# Substitutions in a minibinder against a DUF6881 protein

The target was a DUF6881 domain-containing protein from Streptomyces.

Target sequence: MRYWKVRWHHEFAEEPIAIYSEIGPDDYETRRVEEFGDGRLGWADQDREHGGTSLAYTEFGDIEEVREQPEFSALVITEREFDAVWRRAVESS

Starting minibinder: QPELSKAELKARVRAIMKANRKESKANREQLKELGRQSSRLREFLDENDPKEALFDFQLRAFLIRLQ

This is the structural model for those sequences.
Amino acid sequence: MRYWKVRWHHEFAEEPIAIYSEIGPDDYETRRVEEFGDGRLGWADQDREHGGTSLAYTEFGDIEEVREQPEFSALVITEREFDAVWRRAVESS
Amino acid sequence: QPELSKAELKARVRAIMKANRKESKANREQLKELGRQSSRLREFLDENDPKEALFDFQLRAFLIRLQ
């Protein structure tokens, strides 16, 4: 499992400012949390969607390609860091 | 029928992506075909031959910025 946090630099209220991803061994996202500018959290897993969030449709590939884009700031995070935001998202729904 | 509206383009792209989850080749082929009906999408695909997650993120950024 791999875990990413991608900050998305924009000014649109309807899009998340941070996207947290759990990425499976097949390189597809298995859980997601989206954080919006007002603090609202959307989330999704393989069976459920909440707050307008859905899993990515493509494999994740190399984080360095995302880091090359000035609009996105990508970090590798730990399972513990992901699980903390996941619990907060699910508990706030 | 030349250009799709912003709303139509967004809906068609989302439908293609959902229908082709974990099928990246089919996804790209169908998006290219849709690009025949939208010069903005075609230009995006030609300029941004991104891979995997970068494609998902860039496509999302493209869609929110459509005029």

Every structure and binding outcome described here was computed, not measured.

## S24Y

S24Y, in binder helix 2, left predicted affinity essentially unchanged. The serine had hydrogen-bonded to target Glu59, whereas the tyrosine found no lasting partner, suggesting that the bond was dispensable. The starting design remained the incumbent, the best so far and the basis for the next variant.

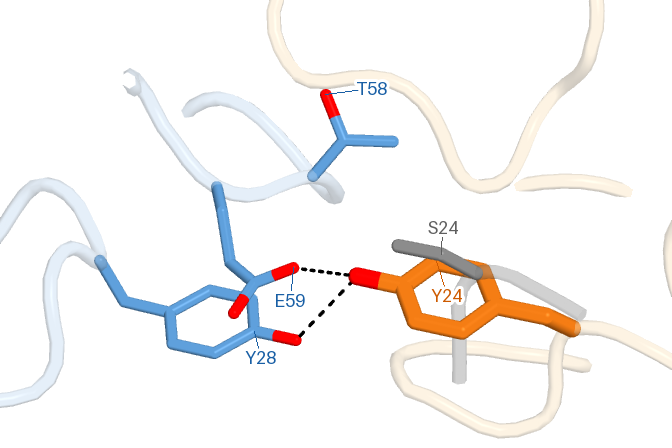
S24Y near target Tyr28, Thr58 and Glu59, with the old side chain gray, the new one orange and target residues blue. Throughout, dashed lines are the polar contacts of just the one model drawn; the description keeps to bonds found in a majority of the models.

## K22G and A61S

Pairing K22G in a loop with A61S in helix 4 made little difference to predicted binding. Binder Lys22 had formed a salt bridge with target Asp26, lain against Tyr28 and made backbone hydrogen bonds to Tyr28 and Tyr57; glycine only grazed Tyr57. A61S exchanged packing against target Trp8 for a hydrogen bond to Glu71. Losses and gains may have cancelled, and neither substitution was kept.

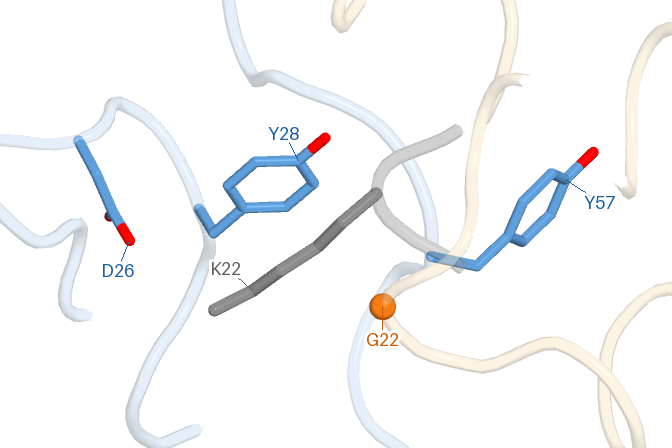
K22G beside target Asp26, Tyr28 and Tyr57.

## R60P

Predicted affinity was lower with R60P in helix 4. The arginine had rested against target Trp8 and Pro16 and formed salt bridges with Glu15 and Glu34. The variant could not be placed reliably on the target, plausibly because proline both removed the charge and disturbed the helix.

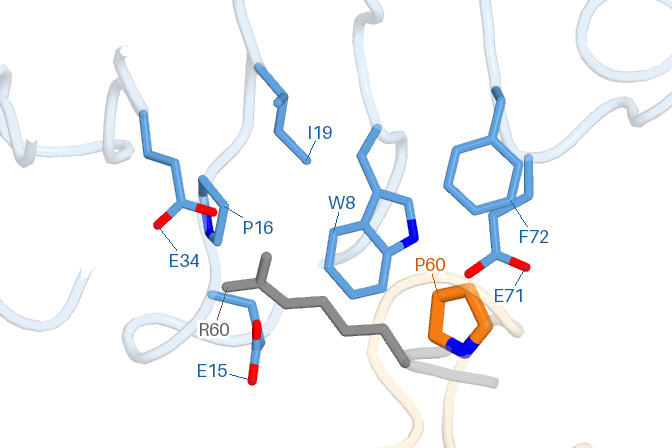
R60P overlaid on the incumbent's pose, near target Trp8, Glu15, Pro16 and Glu34.

## K18Y

K18Y, in helix 1, was predicted to diminish binding. The lysine had lain against target Tyr57, but the variant had no dependable binding geometry. A large, rigid ring may have fitted poorly here, although no contacts were available to confirm this.

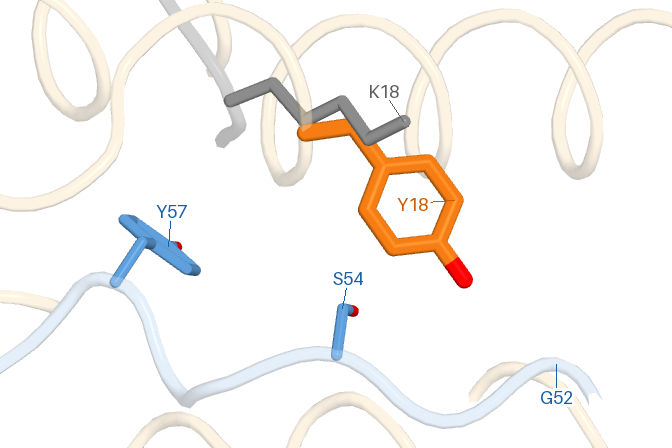
K18Y near target Gly52, Ser54 and Tyr57.

## R60Q and A61V

Together, R60Q and A61V lowered predicted affinity. Both original residues had touched target Trp8, and the variant's placement was uncertain. Neutral glutamine could not preserve arginine's salt bridges, while valine added branched bulk to the helix, so either could have been responsible.

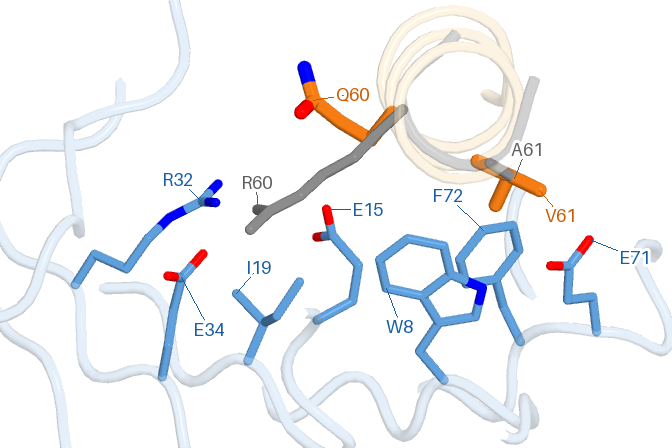
R60Q and A61V overlaid on the incumbent's pose, near target Trp8, Glu15, Glu34 and Glu71.

## K22I and I64Y

The variant combining K22I with I64Y, in helix 4, had lower predicted affinity. Binder Ile64 had fitted against target Trp8, Phe12, Glu14 and Glu15, and no convincing complex emerged after the substitutions. Crowding by tyrosine and loss of the salt bridge to target Asp26 were both possible causes.

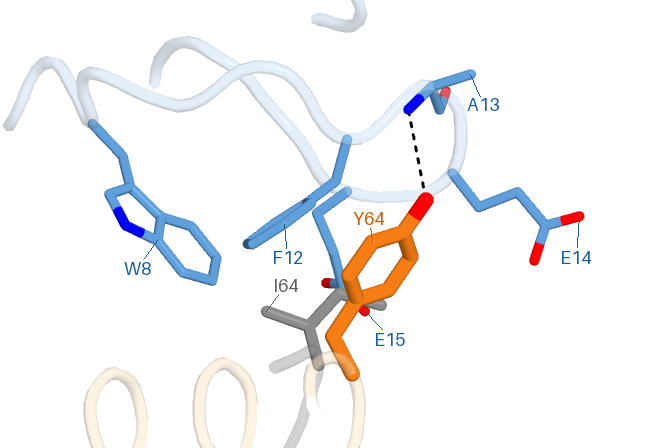
I64Y among target Trp8, Phe12, Glu14 and Glu15.

## I64A

I64A was predicted to boost binding, and this variant became the incumbent. Alanine still reached target Trp8, Phe12 and Glu15, giving up only Glu14. Elsewhere, binder Ala53, Asp56 and Phe57 gained packing against target Gly61, Ala56 and Phe60, respectively. The smaller side chain may have let helix 4 settle more favorably.

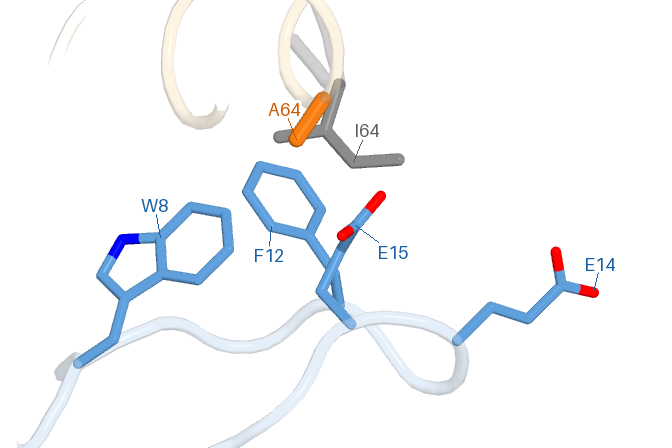
I64A against target Trp8, Phe12, Glu14 and Glu15.

## A64V

With A64V, predicted affinity held about level, and alanine was retained. Valine touched target Phe12 and Glu15 but not Trp8, while binder Lys51 gained a salt bridge to target Glu68. The site apparently tolerated a modest increase in size.

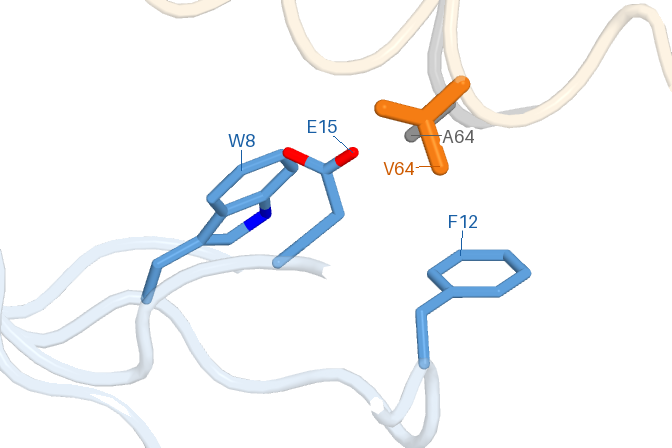
A64V beside target Trp8, Phe12 and Glu15.

## K22W and D56Y

Predicted binding diminished when K22W was combined with D56Y in helix 4. Tryptophan lay against target Tyr28 and Gln46 but lost lysine's bonds to Asp26 and Tyr57. Tyrosine replaced the aspartate's salt bridge to target Arg32 with a hydrogen bond and packing. The aromatic contacts seemingly failed to repay the lost charge pairing, though the two effects could not be separated.

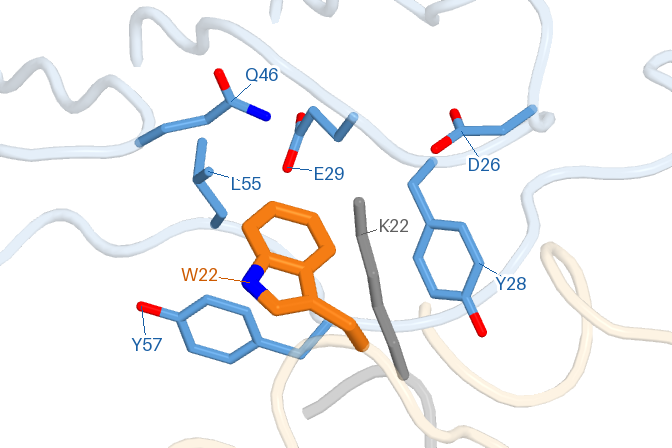
K22W near target Asp26, Tyr28, Gln46 and Tyr57.

## A64R

A64R gave a lower predicted affinity. Arginine kept contact with target Phe12 and Glu15 but lost Trp8. One helical turn away, binder Arg60 lost its salt bridge to target Glu15 and its packing against Pro16, suggesting that a second long, positive side chain interfered with the first.

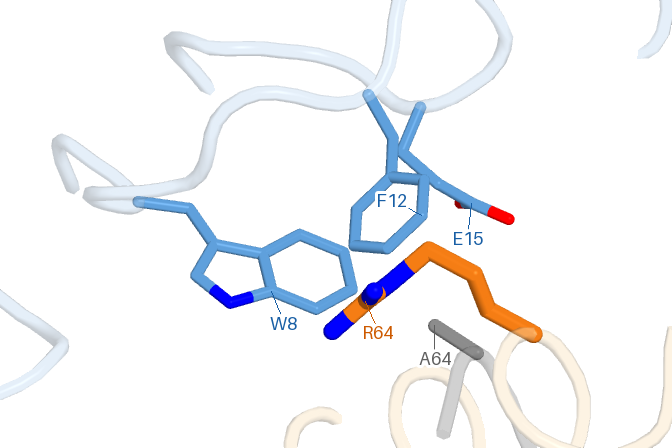
A64R beside target Trp8, Phe12 and Glu15.

## K18R and L54A

Predicted affinity was higher with K18R and the helix 4 substitution L54A, and both were carried forward. Arginine stayed against target Tyr57 and added a salt bridge to Glu49. The leucine had touched target Glu65, Val66 and Gln69, whereas alanine touched only Val66. Either the new charge pair or the removal of hydrophobic bulk from polar neighbors could have helped.

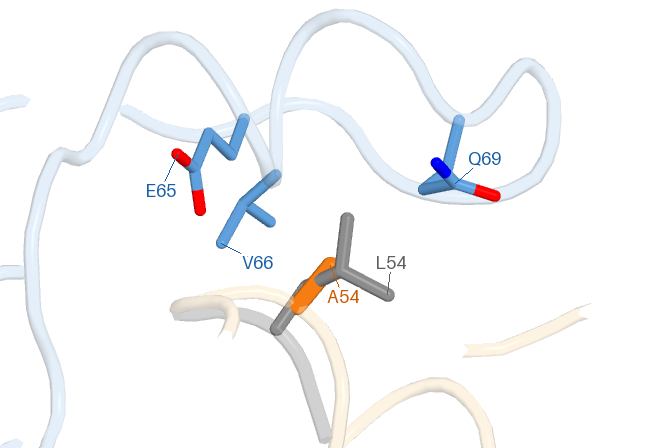
L54A near target Glu65, Val66 and Gln69.

## S24G

S24G had no appreciable effect on predicted binding and was not adopted. Glycine lost the hydrogen bond to target Glu59 and merely brushed Tyr28, while binder Phe57 gained contact with target Trp4. As with S24Y, the serine's bond appeared to matter little.

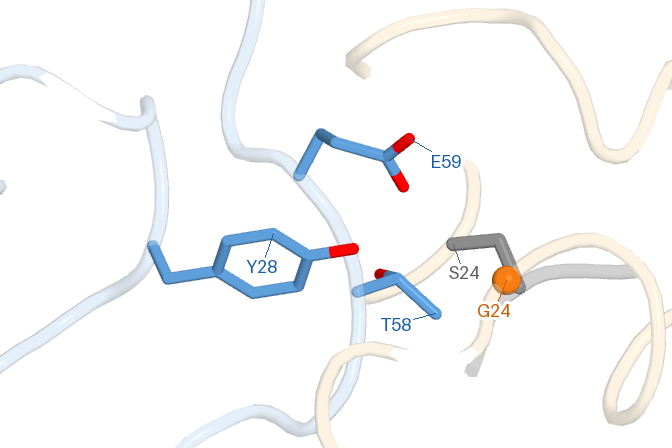
S24G near target Tyr28, Thr58 and Glu59.

## R18S

The R18S variant roughly matched the incumbent in predicted affinity, so arginine stayed. Serine preserved contact with target Tyr57 without the salt bridge to Glu49. That bridge was therefore unlikely to explain the earlier gain from K18R and L54A.

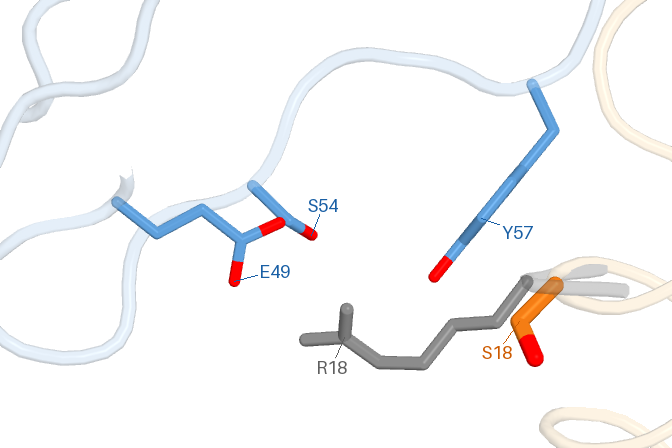
R18S near target Glu49, Ser54 and Tyr57.

## N27I

N27I, in helix 2, was predicted to boost binding greatly and was carried forward. Both asparagine and isoleucine only skimmed target Tyr57 and Thr58, so direct contacts did not explain the gain. Binder Arg21 moved a hydrogen bond from the backbone of target Glu29 to that of Leu55, and binder Arg18 lost its bridge to target Glu49. Isoleucine may have acted indirectly, by stabilizing or repositioning this part of the binder.

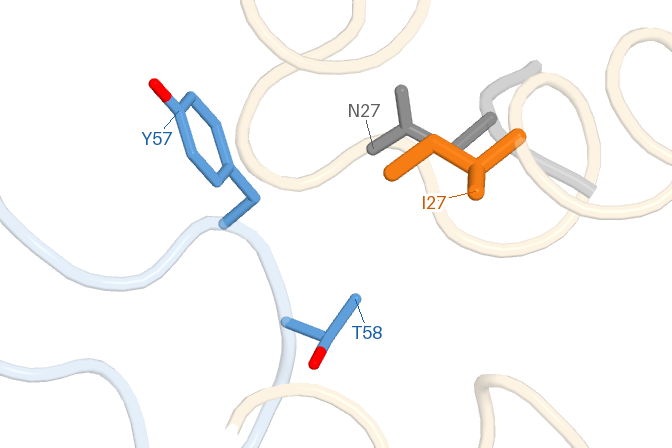
N27I beside target Tyr57 and Thr58.

## D56P

Predicted affinity fell with D56P. In this incumbent, the aspartate packed against target Ala56 and hydrogen-bonded to the backbone of Tyr57 and to both backbone and side chain of Thr58. Proline made only glancing contact with target Thr58 and Glu59. The lost bonds probably mattered, perhaps along with strain in helix 4.

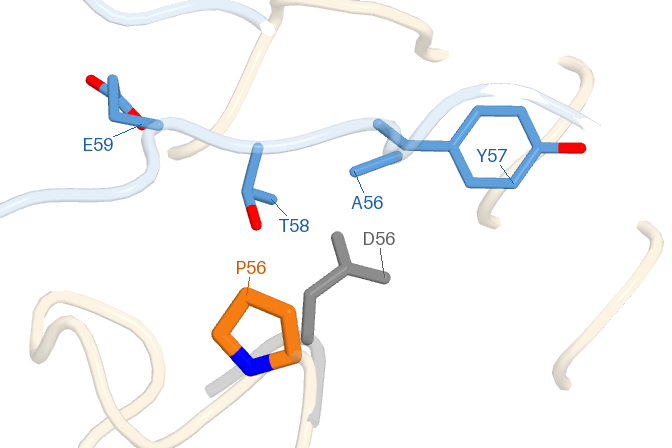
D56P near target Ala56, Tyr57, Thr58 and Glu59.

## D56H and R60K

D56H and R60K were jointly predicted to diminish binding. Histidine hydrogen-bonded to target Arg32 instead of Tyr57 and Thr58. Lysine retained the salt bridge to target Glu34 but not Glu15, consistent with its narrower reach than arginine. Binder Arg21 also lost its bond to target Leu55. Neither substitution could be singled out as the cause.

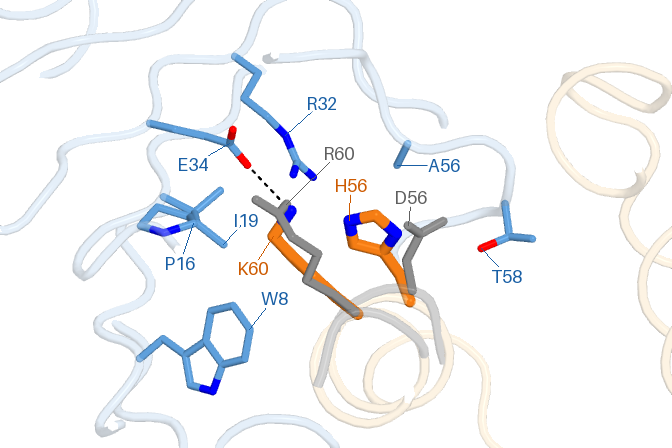
D56H and R60K among target Trp8, Arg32, Glu34, Ala56 and Thr58.

## R18H and A61S

Combining R18H with A61S left predicted affinity much the same, and the incumbent stood. Histidine had only marginal contact with target Tyr57, where arginine had packed. Serine stayed against target Trp8 and again hydrogen-bonded to Glu71, a bond that brought no net gain in either pairing.

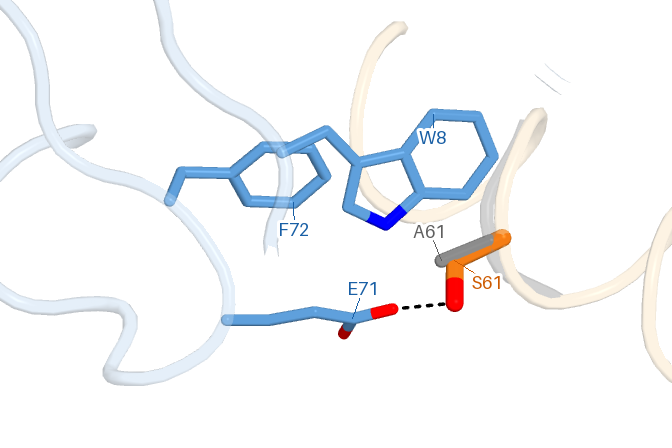
A61S near target Trp8, Glu71 and Phe72.

## The design carrying K18R, N27I, L54A and I64A

The best design overall carried these four substitutions. Its predicted affinity was far higher than that of the starting design, and its interface was modelled with confidence.

Final minibinder: QPELSKAELKARVRAIMRANRKESKAIREQLKELGRQSSRLREFLDENDPKEAAFDFQLRAFLARLQ

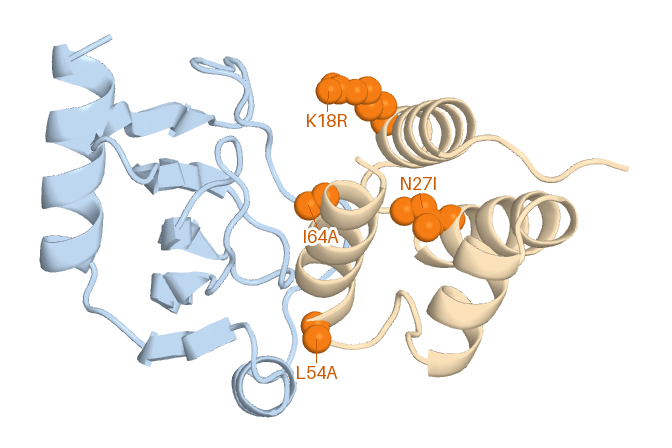
The final complex, with the target pale blue, the binder pale orange and the side chains from K18R, N27I, L54A and I64A as orange spheres.

## What the predictions favored

The predictions favored an interface built around binder helix 4. Aromatic Phe57, never varied, covered a hydrophobic target patch of Trp4, Val6, Ile19, Phe60, Val66 and Phe72. Arginine suited binder position 60, bridging target Glu15 and Glu34, and aspartate suited position 56, bonding to target Tyr57 and Thr58. Small residues fitted around them: alanine or valine at 64 and, on the evidence of paired substitutions, alanine at 54 and alanine or serine at 61.

In a second patch, binder Met17, Arg18, Arg21 and Lys22 gathered around target Tyr57. Nearby, hydrophobic isoleucine at binder position 27 was strongly favored over asparagine despite scant contact. Position 24 was permissive, as was 18 apart from tyrosine.

The predictions argued against replacing binder Asp56 or Arg60, whether by proline or within the pairs tested, and against long or bulky side chains at 64. Large hydrophobic residues at binder position 22 were also suspect, although they were tested only alongside other substitutions.